Mutating a minibinder against a histidine phosphatase family protein

This site, on a histidine phosphatase family protein from Amycolatopsis, posed a mixed chemical problem. Proline-rich loops offered nonpolar rings to cover, but among them lay charged side chains and backbone groups, which are costly to bury without a polar partner. Every structure and outcome below was predicted, and no binding measurement was involved.

Target sequence: MSCDVVLIRHAESVPPSPGKPDDPERPLTAAGVAAAELLAHELAAMNPTAVVSSPYRRAVATVEPAARKAGLEVMTRWELREWDSGLEPTPDYAGHYERSWADPDFARPGAESLRQLTARAMAAVDRLAAEHDGGVVLVGSHGTFVSRLLAGVRPGIGWPFSRDMPMPAVHRLRWPHENYPAPKAARSDRS

Starting minibinder, 64 residues: MKVIKASEEVAKRLVRQVREELGEEAYLFETDDGEAYVYFRGDPDDLDIDPDDDLEVYDVKGWY

Modelled complex:
């Protein structure tokens, strides 16, 4: 009872506008479009059974070439969207992010803590894996979403990992993860 | 990308230089205080920067 979940950080996007609310419709840069087209070969070679993405334009655009090559539609799920940090865009965001990683319960008013993001990401992937049992699901998302999901299931995932994640990036997992709590009924062996 | 924060006048000149002289991507974001941010692909050392201009330079590996 498992699924391969292929987590994808979107390719390079147009930067967020400093001092304004971030725009979920920011497109990929020209370099980002080229990277998404190259990535499609690797992703299609995994023989995906589904392509699911954050609804944000940059995430959809990153996985759309792979979906087309595999003969699949891109399905969107709101739960796959980026961390709602409450931080207004700024080029020096890294210090704010580092402090949030050091205190995962901190949340700006009306926004998410990183602990809440981890919970959202784990629940979203649990649902996708249940819907696609035995499959290979491409999951288009964002840097902090992917980093927090990985931090929830692997040791040693912290701010430096998230800071240094390339655009795009690919992380393939078996789901449910071995450290994920087993269902109450029974544990089963797997290879 | 690199990011330069400068006055609007300086930022507009630098954006033009990146696009026209270096042939690279650049993005200009103006703020209400007469300042602007230039995100660009390239080396700041290749730009014609007046040493008397008051500007800040950032190295940004990525964004959300």
């Amino acid at each position: 009872m498992s699924c391969d979940v292929v987590l994808i950080r979107h390719a390079e996007s147009v930067p967020p506008s400093p001092g304004k609310p971030d725009d979920p419709e920011r497109p990929l840069t020209a370099a980002g479009v080229a990277a998404a087209e190259l990535l499609a070969h690797e992703l299609a070679a995994m023989n995906p059974t589904a392509v699911v993405s954050s609804p944000y334009r940059r995430a959809v655009a990153t996985v759309e070439p792979a979906a087309r090559k595999a003969g699949l539609e891109v399905m969107t799920r709101w739960e796959l969207r980026e961390w709602d940090s409450g931080l207004e865009p700024t080029p020096d965001y890294a210090g704010h992010y580092e402090r949030s990683w050091a205190d995962p319960d901190f949340a700006r008013p009306g926004a998410e803590s990183l602990r809440q993001l981890t919970a959202r990401a784990m629940a979203a992937v649990d649902r996708l894996a249940a819907e696609h049992d035995g499959g290979v699901v491409l999951v288009g998302s964002h840097g902090t979403f992917v980093s927090r999901l990985l931090a929830g299931v692997r040791p040693g995932i912290g701010w430096p990992f998230s800071r240094d994640m390339p655009m795009p990036a690919v992380h393939r997992l078996r789901w449910p993860h071995e450290n994920y709590p087993a269902p109450k009924a029974a544990r089963s062996d797997r290879s | 990308m690199k990011v330069i924060k400068a006055s609007e006048e300086v930022a507009k000149r630098l954006v033009r230089q990146v696009r026209e002289e270096l042939g690279e991507e650049a993005y200009l974001f103006e703020t209400d205080d007469g300042e602007a941010y230039v995100y660009f692909r390239g080396d700041p050392d290749d730009l014609d920067i007046d040493p008397d201009d008051d500007l800040e330079v950032y190295d940004v590996k990525g964004w959300y």

In the starting model, the binder's strands lay across target P15, P18 and P91, while its C-terminal loop reached toward target R9, P16 and Y93. Each round mutated the best design so far, called the parent, and was compared with it.

1. The first round combined E to S at position 35, Y to F at position 39 and Y to I at position 64. On binder strand 3, E35 had no lasting contact and Y39 covered target P15 and P18. The terminal Y64 touched target P16, D22, E82, Y93 and Y97. Against the parent, the variant won on predicted affinity and was carried forward. S35 stayed free, F39 kept both prolines and I64 retained only P16, while binder M1 gained target E12 and P15. No single mutation could be credited.

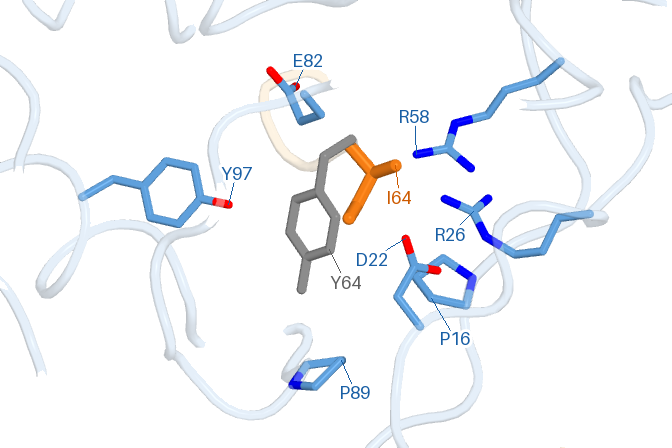
Y to I at position 64, with the old side chain gray, the new one orange and target residues, including P16, D22, E82 and Y97, blue. The close-ups each come from a single predicted structure, whose polar contacts are dashed; the text counts only contacts that most of the models share.

2. Y to W at position 27 changed a strand 2 residue that rested against target V14, P15 and T29. Predicted binding improved relative to the parent, and W27 was kept. It met the same residues, so the larger indole probably covered this mostly nonpolar patch more fully.

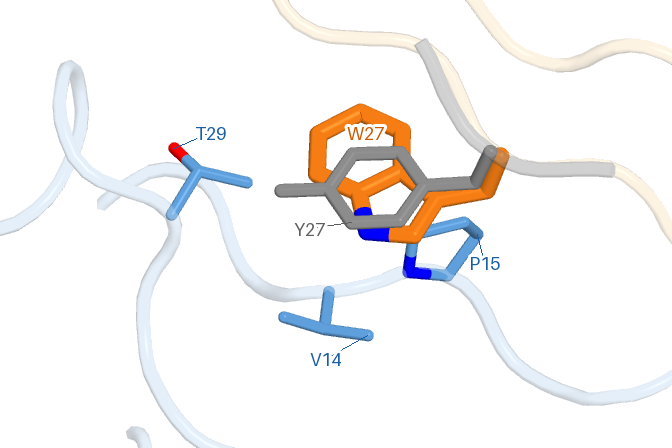
Y to W at position 27, with target V14, P15 and T29.

3. W to M at position 27 put a flexible chain in place of the indole over target V14, P15 and T29. Modelled binding deteriorated versus the parent, which was retained. M27 reached only P15, suggesting that spanning the patch took a broad ring as well as nonpolar character.

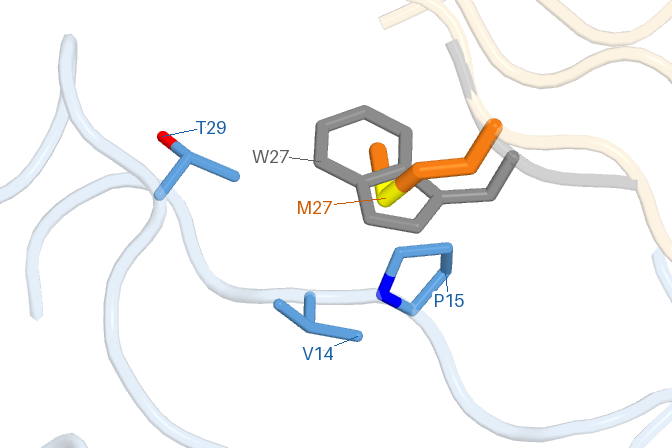
W to M at position 27, with target V14, P15 and T29.

4. E to N at position 25 removed a strand 2 carboxylate that hydrogen-bonded to the backbone of target A30 but sat near the like-charged target E12. For binding, the mutation was predicted to be neutral, and E25 stayed. N25 made no persistent contact, so relief from repulsion may have offset the lost hydrogen bond.

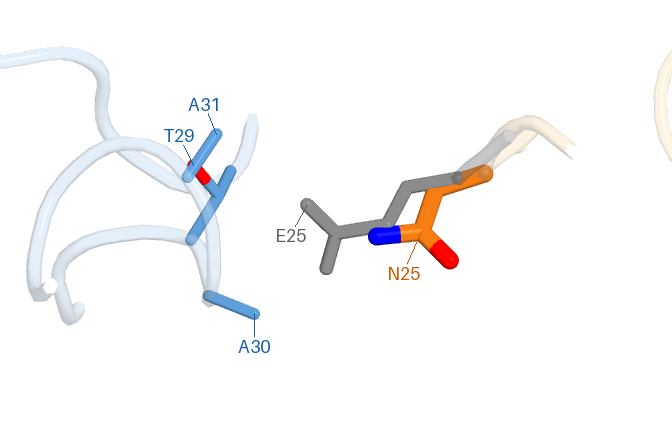
E to N at position 25, near target T29, A30 and A31.

5. Y to F at position 37 took the hydroxyl from a strand 3 ring lying against target P18 and P91. The variant tied with the parent on computed affinity and was not adopted. F37 touched both prolines, which implied that the ring did the work and the hydroxyl added little.

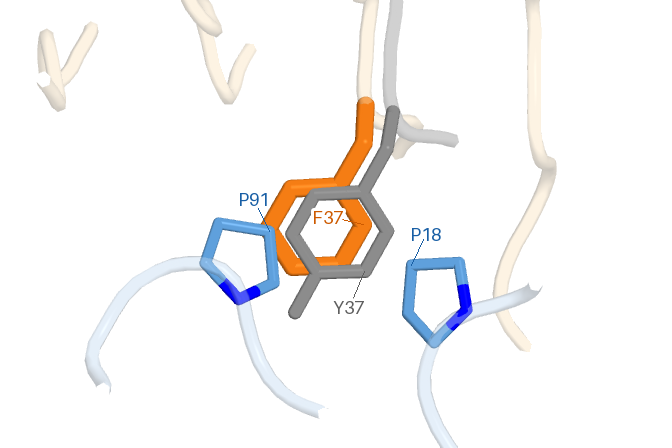
Y to F at position 37, with target P18 and P91.

6. This round made M to I at position 1, F to Y at position 39 and R to F at position 41. Binder M1 had touched target E12 and P15, F39 had covered target P15, P18 and P91, and R41 on strand 3 had formed a salt bridge with E12. Predicted binding weakened greatly, and the parent stood. The variant could not be placed reliably on the target, leaving no contacts to interpret. Loss of the salt bridge was a plausible cause but was not isolated.

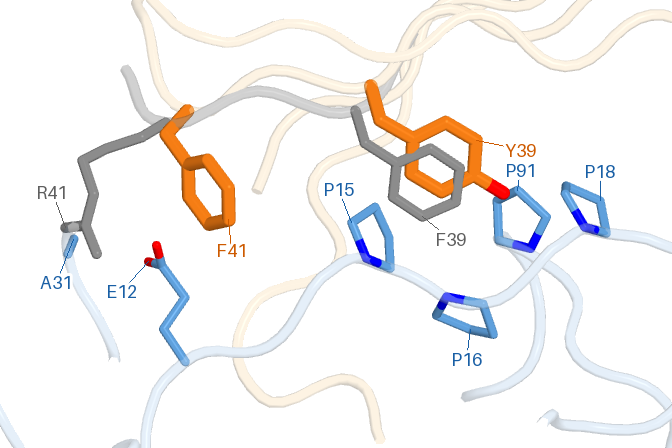
F to Y at position 39 and R to F at position 41, with target residues including E12, P15, P18 and P91.

7. E to G at position 25, R to V at position 41 and K to M at position 61 came together. Binder E25 had bonded to target A30 and R41 to target E12. K61, in the terminal loop, had leaned on target D164 and hydrogen-bonded through its backbone to target R9. Modelled binding deteriorated sharply versus the parent, and the set was dropped. G25 had no stable partner, V41 only grazed E12, and M61 kept just the backbone bond. Suspicion again fell on the missing salt bridge, though glycine could also have loosened the strand.

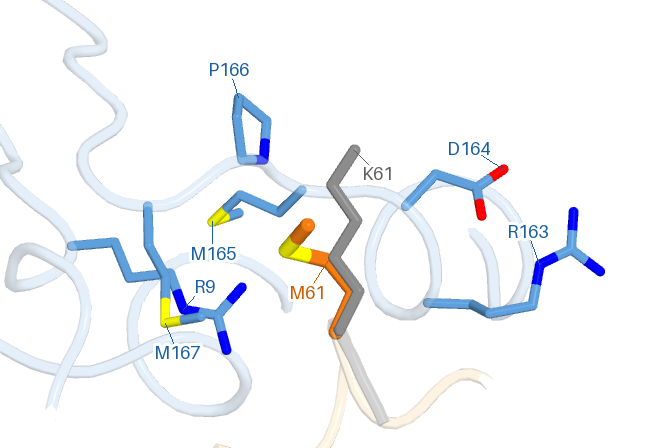
K to M at position 61, with target R9 and R163 through M167.

8. I to Y at position 64 restored the original terminal residue. In this parent, I64 touched target P15, P16 and M167, with a backbone hydrogen bond to target H10. The predicted effect on binding was neutral, so I64 remained. Y64 lay against P15 and P16, and its backbone bonded to target R9. The tie suggested that isoleucine alone did not account for the gain in round 1.

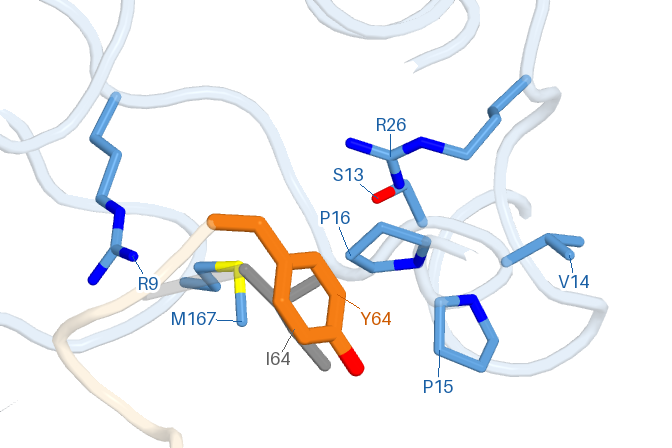
I to Y at position 64, with target residues including R9, P15, P16 and M167.

9. G to Y at position 62 added a large ring to a loop residue whose backbone hydrogen-bonded to target Y93 and to the backbone of target R163. Against the parent, the variant lost heavily on predicted affinity and was discarded. Y62 touched target D164 through M167 and bonded to target R9, but the original bonds disappeared and binder K61 lost R9 and D164. The ring apparently gained its contacts by displacing the loop.

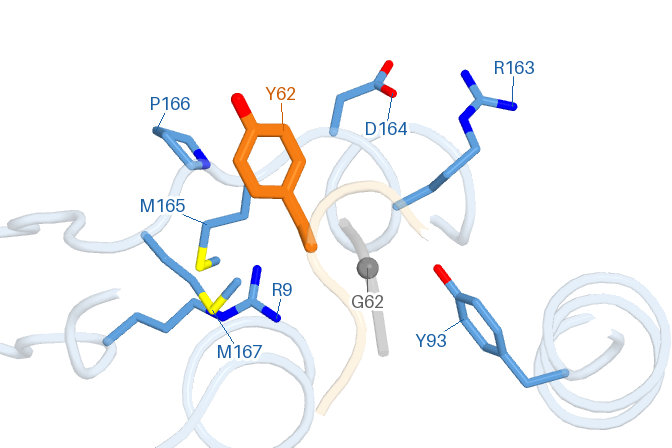
G to Y at position 62, with target R9, Y93 and R163 through M167.

10. G to I at position 62 placed a branched side chain on the same link to target Y93 and R163. Computed binding weakened greatly relative to the parent, and G62 stayed. I62 touched both residues and kept the Y93 bond, but lost the backbone pairing with R163, while binder K61 again came away from target R9 and D164. The loop probably depended on glycine's small size or backbone freedom.

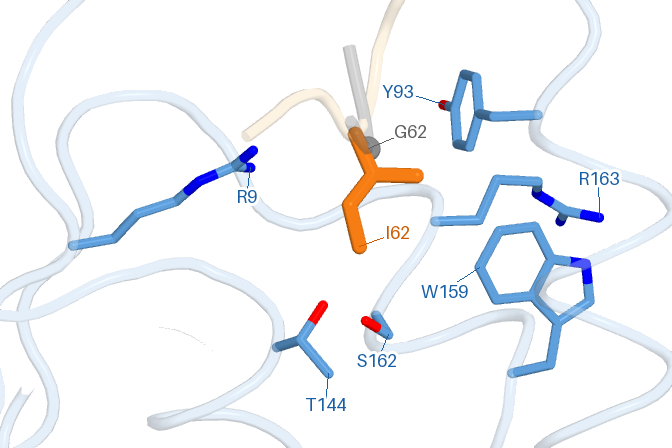
G to I at position 62, with target residues including Y93, W159, S162 and R163.

11. The mutations were Y to N at position 58, V to I at position 60 and K to R at position 61. Binder Y58, on strand 4, had touched target P91 and D92, V60 had met P91, and K61 had engaged target R9 and D164. Predicted binding held steady, so the parent was kept. N58 lost contact, whereas I60 added target Y93, and R61 added target M165 and a hydrogen bond to the D164 backbone. Gains in the loop may have balanced the missing ring.

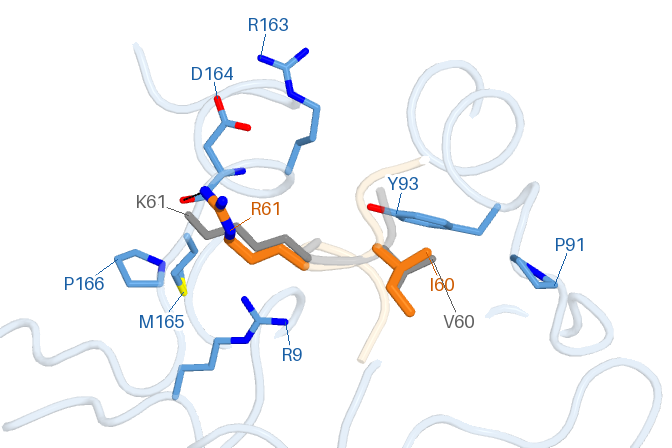
K to R at position 61 and V to I at position 60, with target residues including P91, Y93, D164 and M165.

12. K to P at position 61 replaced the residue that lay along target D164 and bonded through its backbone to target R9. For binding the target, this was predicted to be strongly detrimental, and K61 was retained. P61 merely brushed its target neighbours, and binder G62 lost its pairing with target R163. Proline's constrained backbone likely distorted the loop.

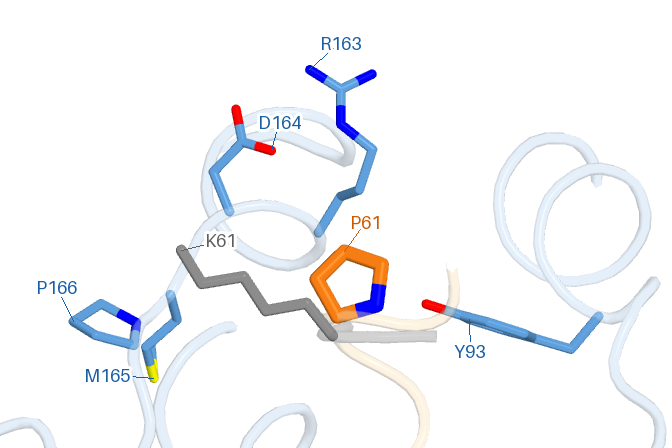
K to P at position 61, with target Y93 and R163 through P166.

13. This round joined F to M at position 29, K to R at position 61 and G to N at position 62. Binder F29, on strand 2, had covered target P15, S17 and P18, while K61 and G62 had engaged target R9, D164, Y93 and R163. The variant lost to the parent by a wide margin on predicted affinity and was set aside. M29 added target P16, R61 formed a salt bridge with D164, and N62 reached the R163 backbone with its side chain in place of its main chain. Rounds 9 and 10 made the loss of glycine the likeliest cause, though it was not isolated here.

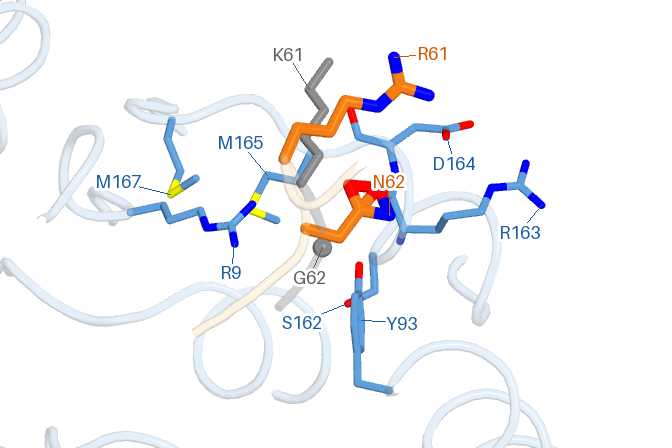
G to N at position 62 and K to R at position 61, with target residues including R9, Y93, R163 and D164.

14. Y to W at position 58 enlarged the strand 4 ring beside target P91 and D92. Predicted binding improved, and the variant became the parent. W58 gave up D92 but stayed against P91 and hydrogen-bonded to its backbone, while binder E25 gained target T29. The indole probably suited this spot by offering both a flat face for the proline and an NH for its carbonyl.

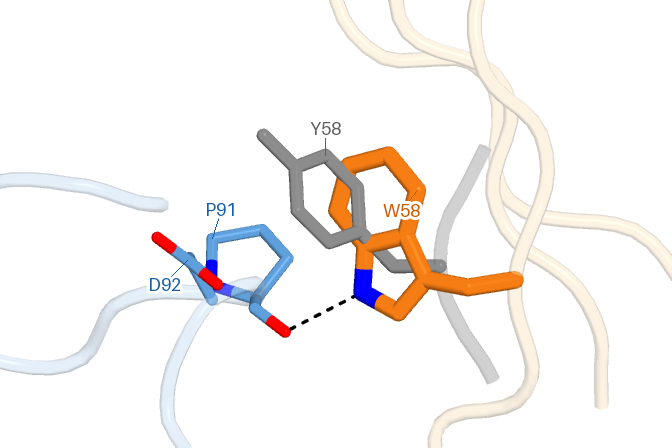
Y to W at position 58, with target P91 and D92.

15. I to F at position 64 altered a terminus that now touched target P16 and D22 and made backbone hydrogen bonds to target R26 and R58. Modelled binding deteriorated versus the parent, so I64 was kept. F64 lay along target S13 through P16 and M167, trading the arginine bonds for one to target H10. That trade may have been costly, but tyrosine had also shifted contacts in an earlier parent without penalty, so the cause remained unclear.

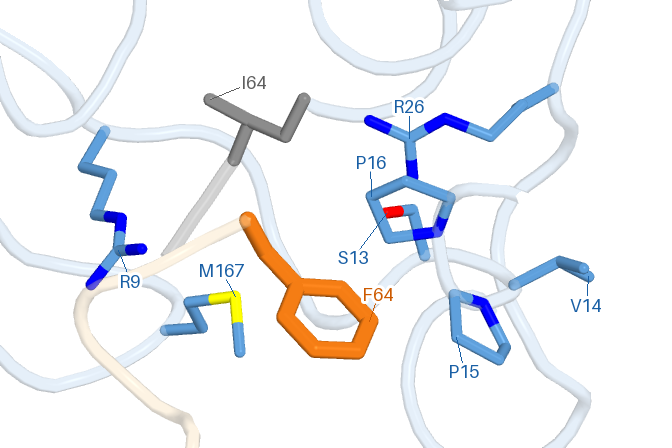
I to F at position 64, with target residues including S13 through P16, R26 and M167.

16. T to E at position 31 introduced a charge at a strand 2 site with no regular target contact. As far as binding went, the mutation was computed to be neutral and was not carried forward. E31 also found no partner, presumably because it lay too far from the target.

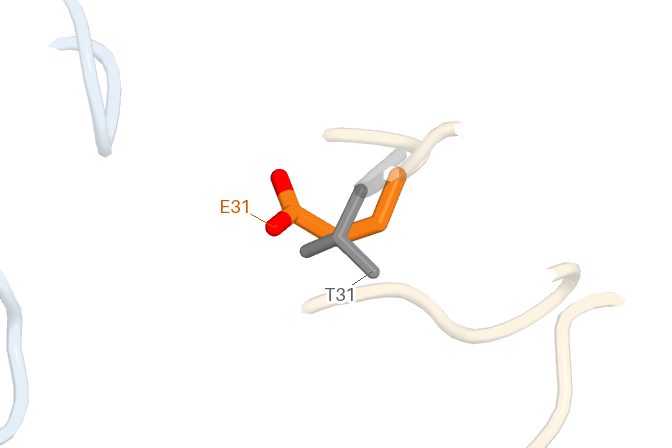
T to E at position 31, with no target residue close enough to be drawn.

The best design came from round 14. It carried S35, F39 and I64 from round 1, W27 from round 2, and W58. It was predicted to bind far better than the start, with a confidently modelled interface.

Final sequence: MKVIKASEEVAKRLVRQVREELGEEAWLFETDDGSAYVFFRGDPDDLDIDPDDDLEVWDVKGWI

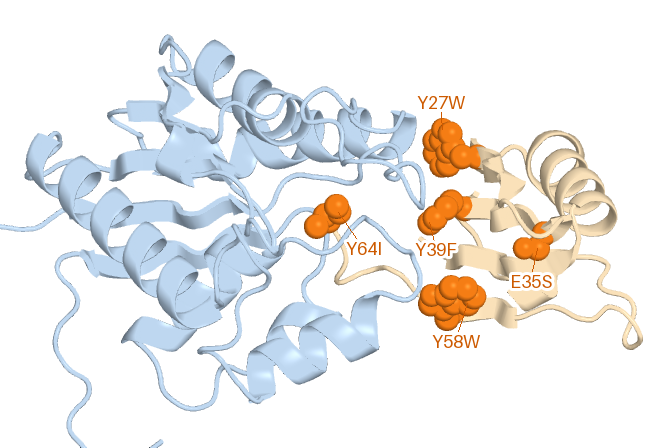
The final complex, with the target pale blue, the binder pale orange and side chains that differ from the start as orange spheres.

The predictions favored an aromatic binder face over the target's prolines: W27 across target V14, P15 and T29, and W58 against target P91. Binder F29, Y37 and F39 surrounded target P18, with F serving equally at position 37. They also appeared to favor a positive residue at binder position 41 opposite target E12, although R41 was only ever removed alongside other mutations.

In the binder's terminal loop, the predictions favored preserving the backbone hydrogen bonds, with G at position 62, K or possibly R at 61, and I at 64, where Y had tied. W63, never varied, lay against target P16, P91 and Y93. They disfavored M in place of the ring at position 27, P at 61, F at 64 and every variant that replaced G62, even when the new side chain added contacts.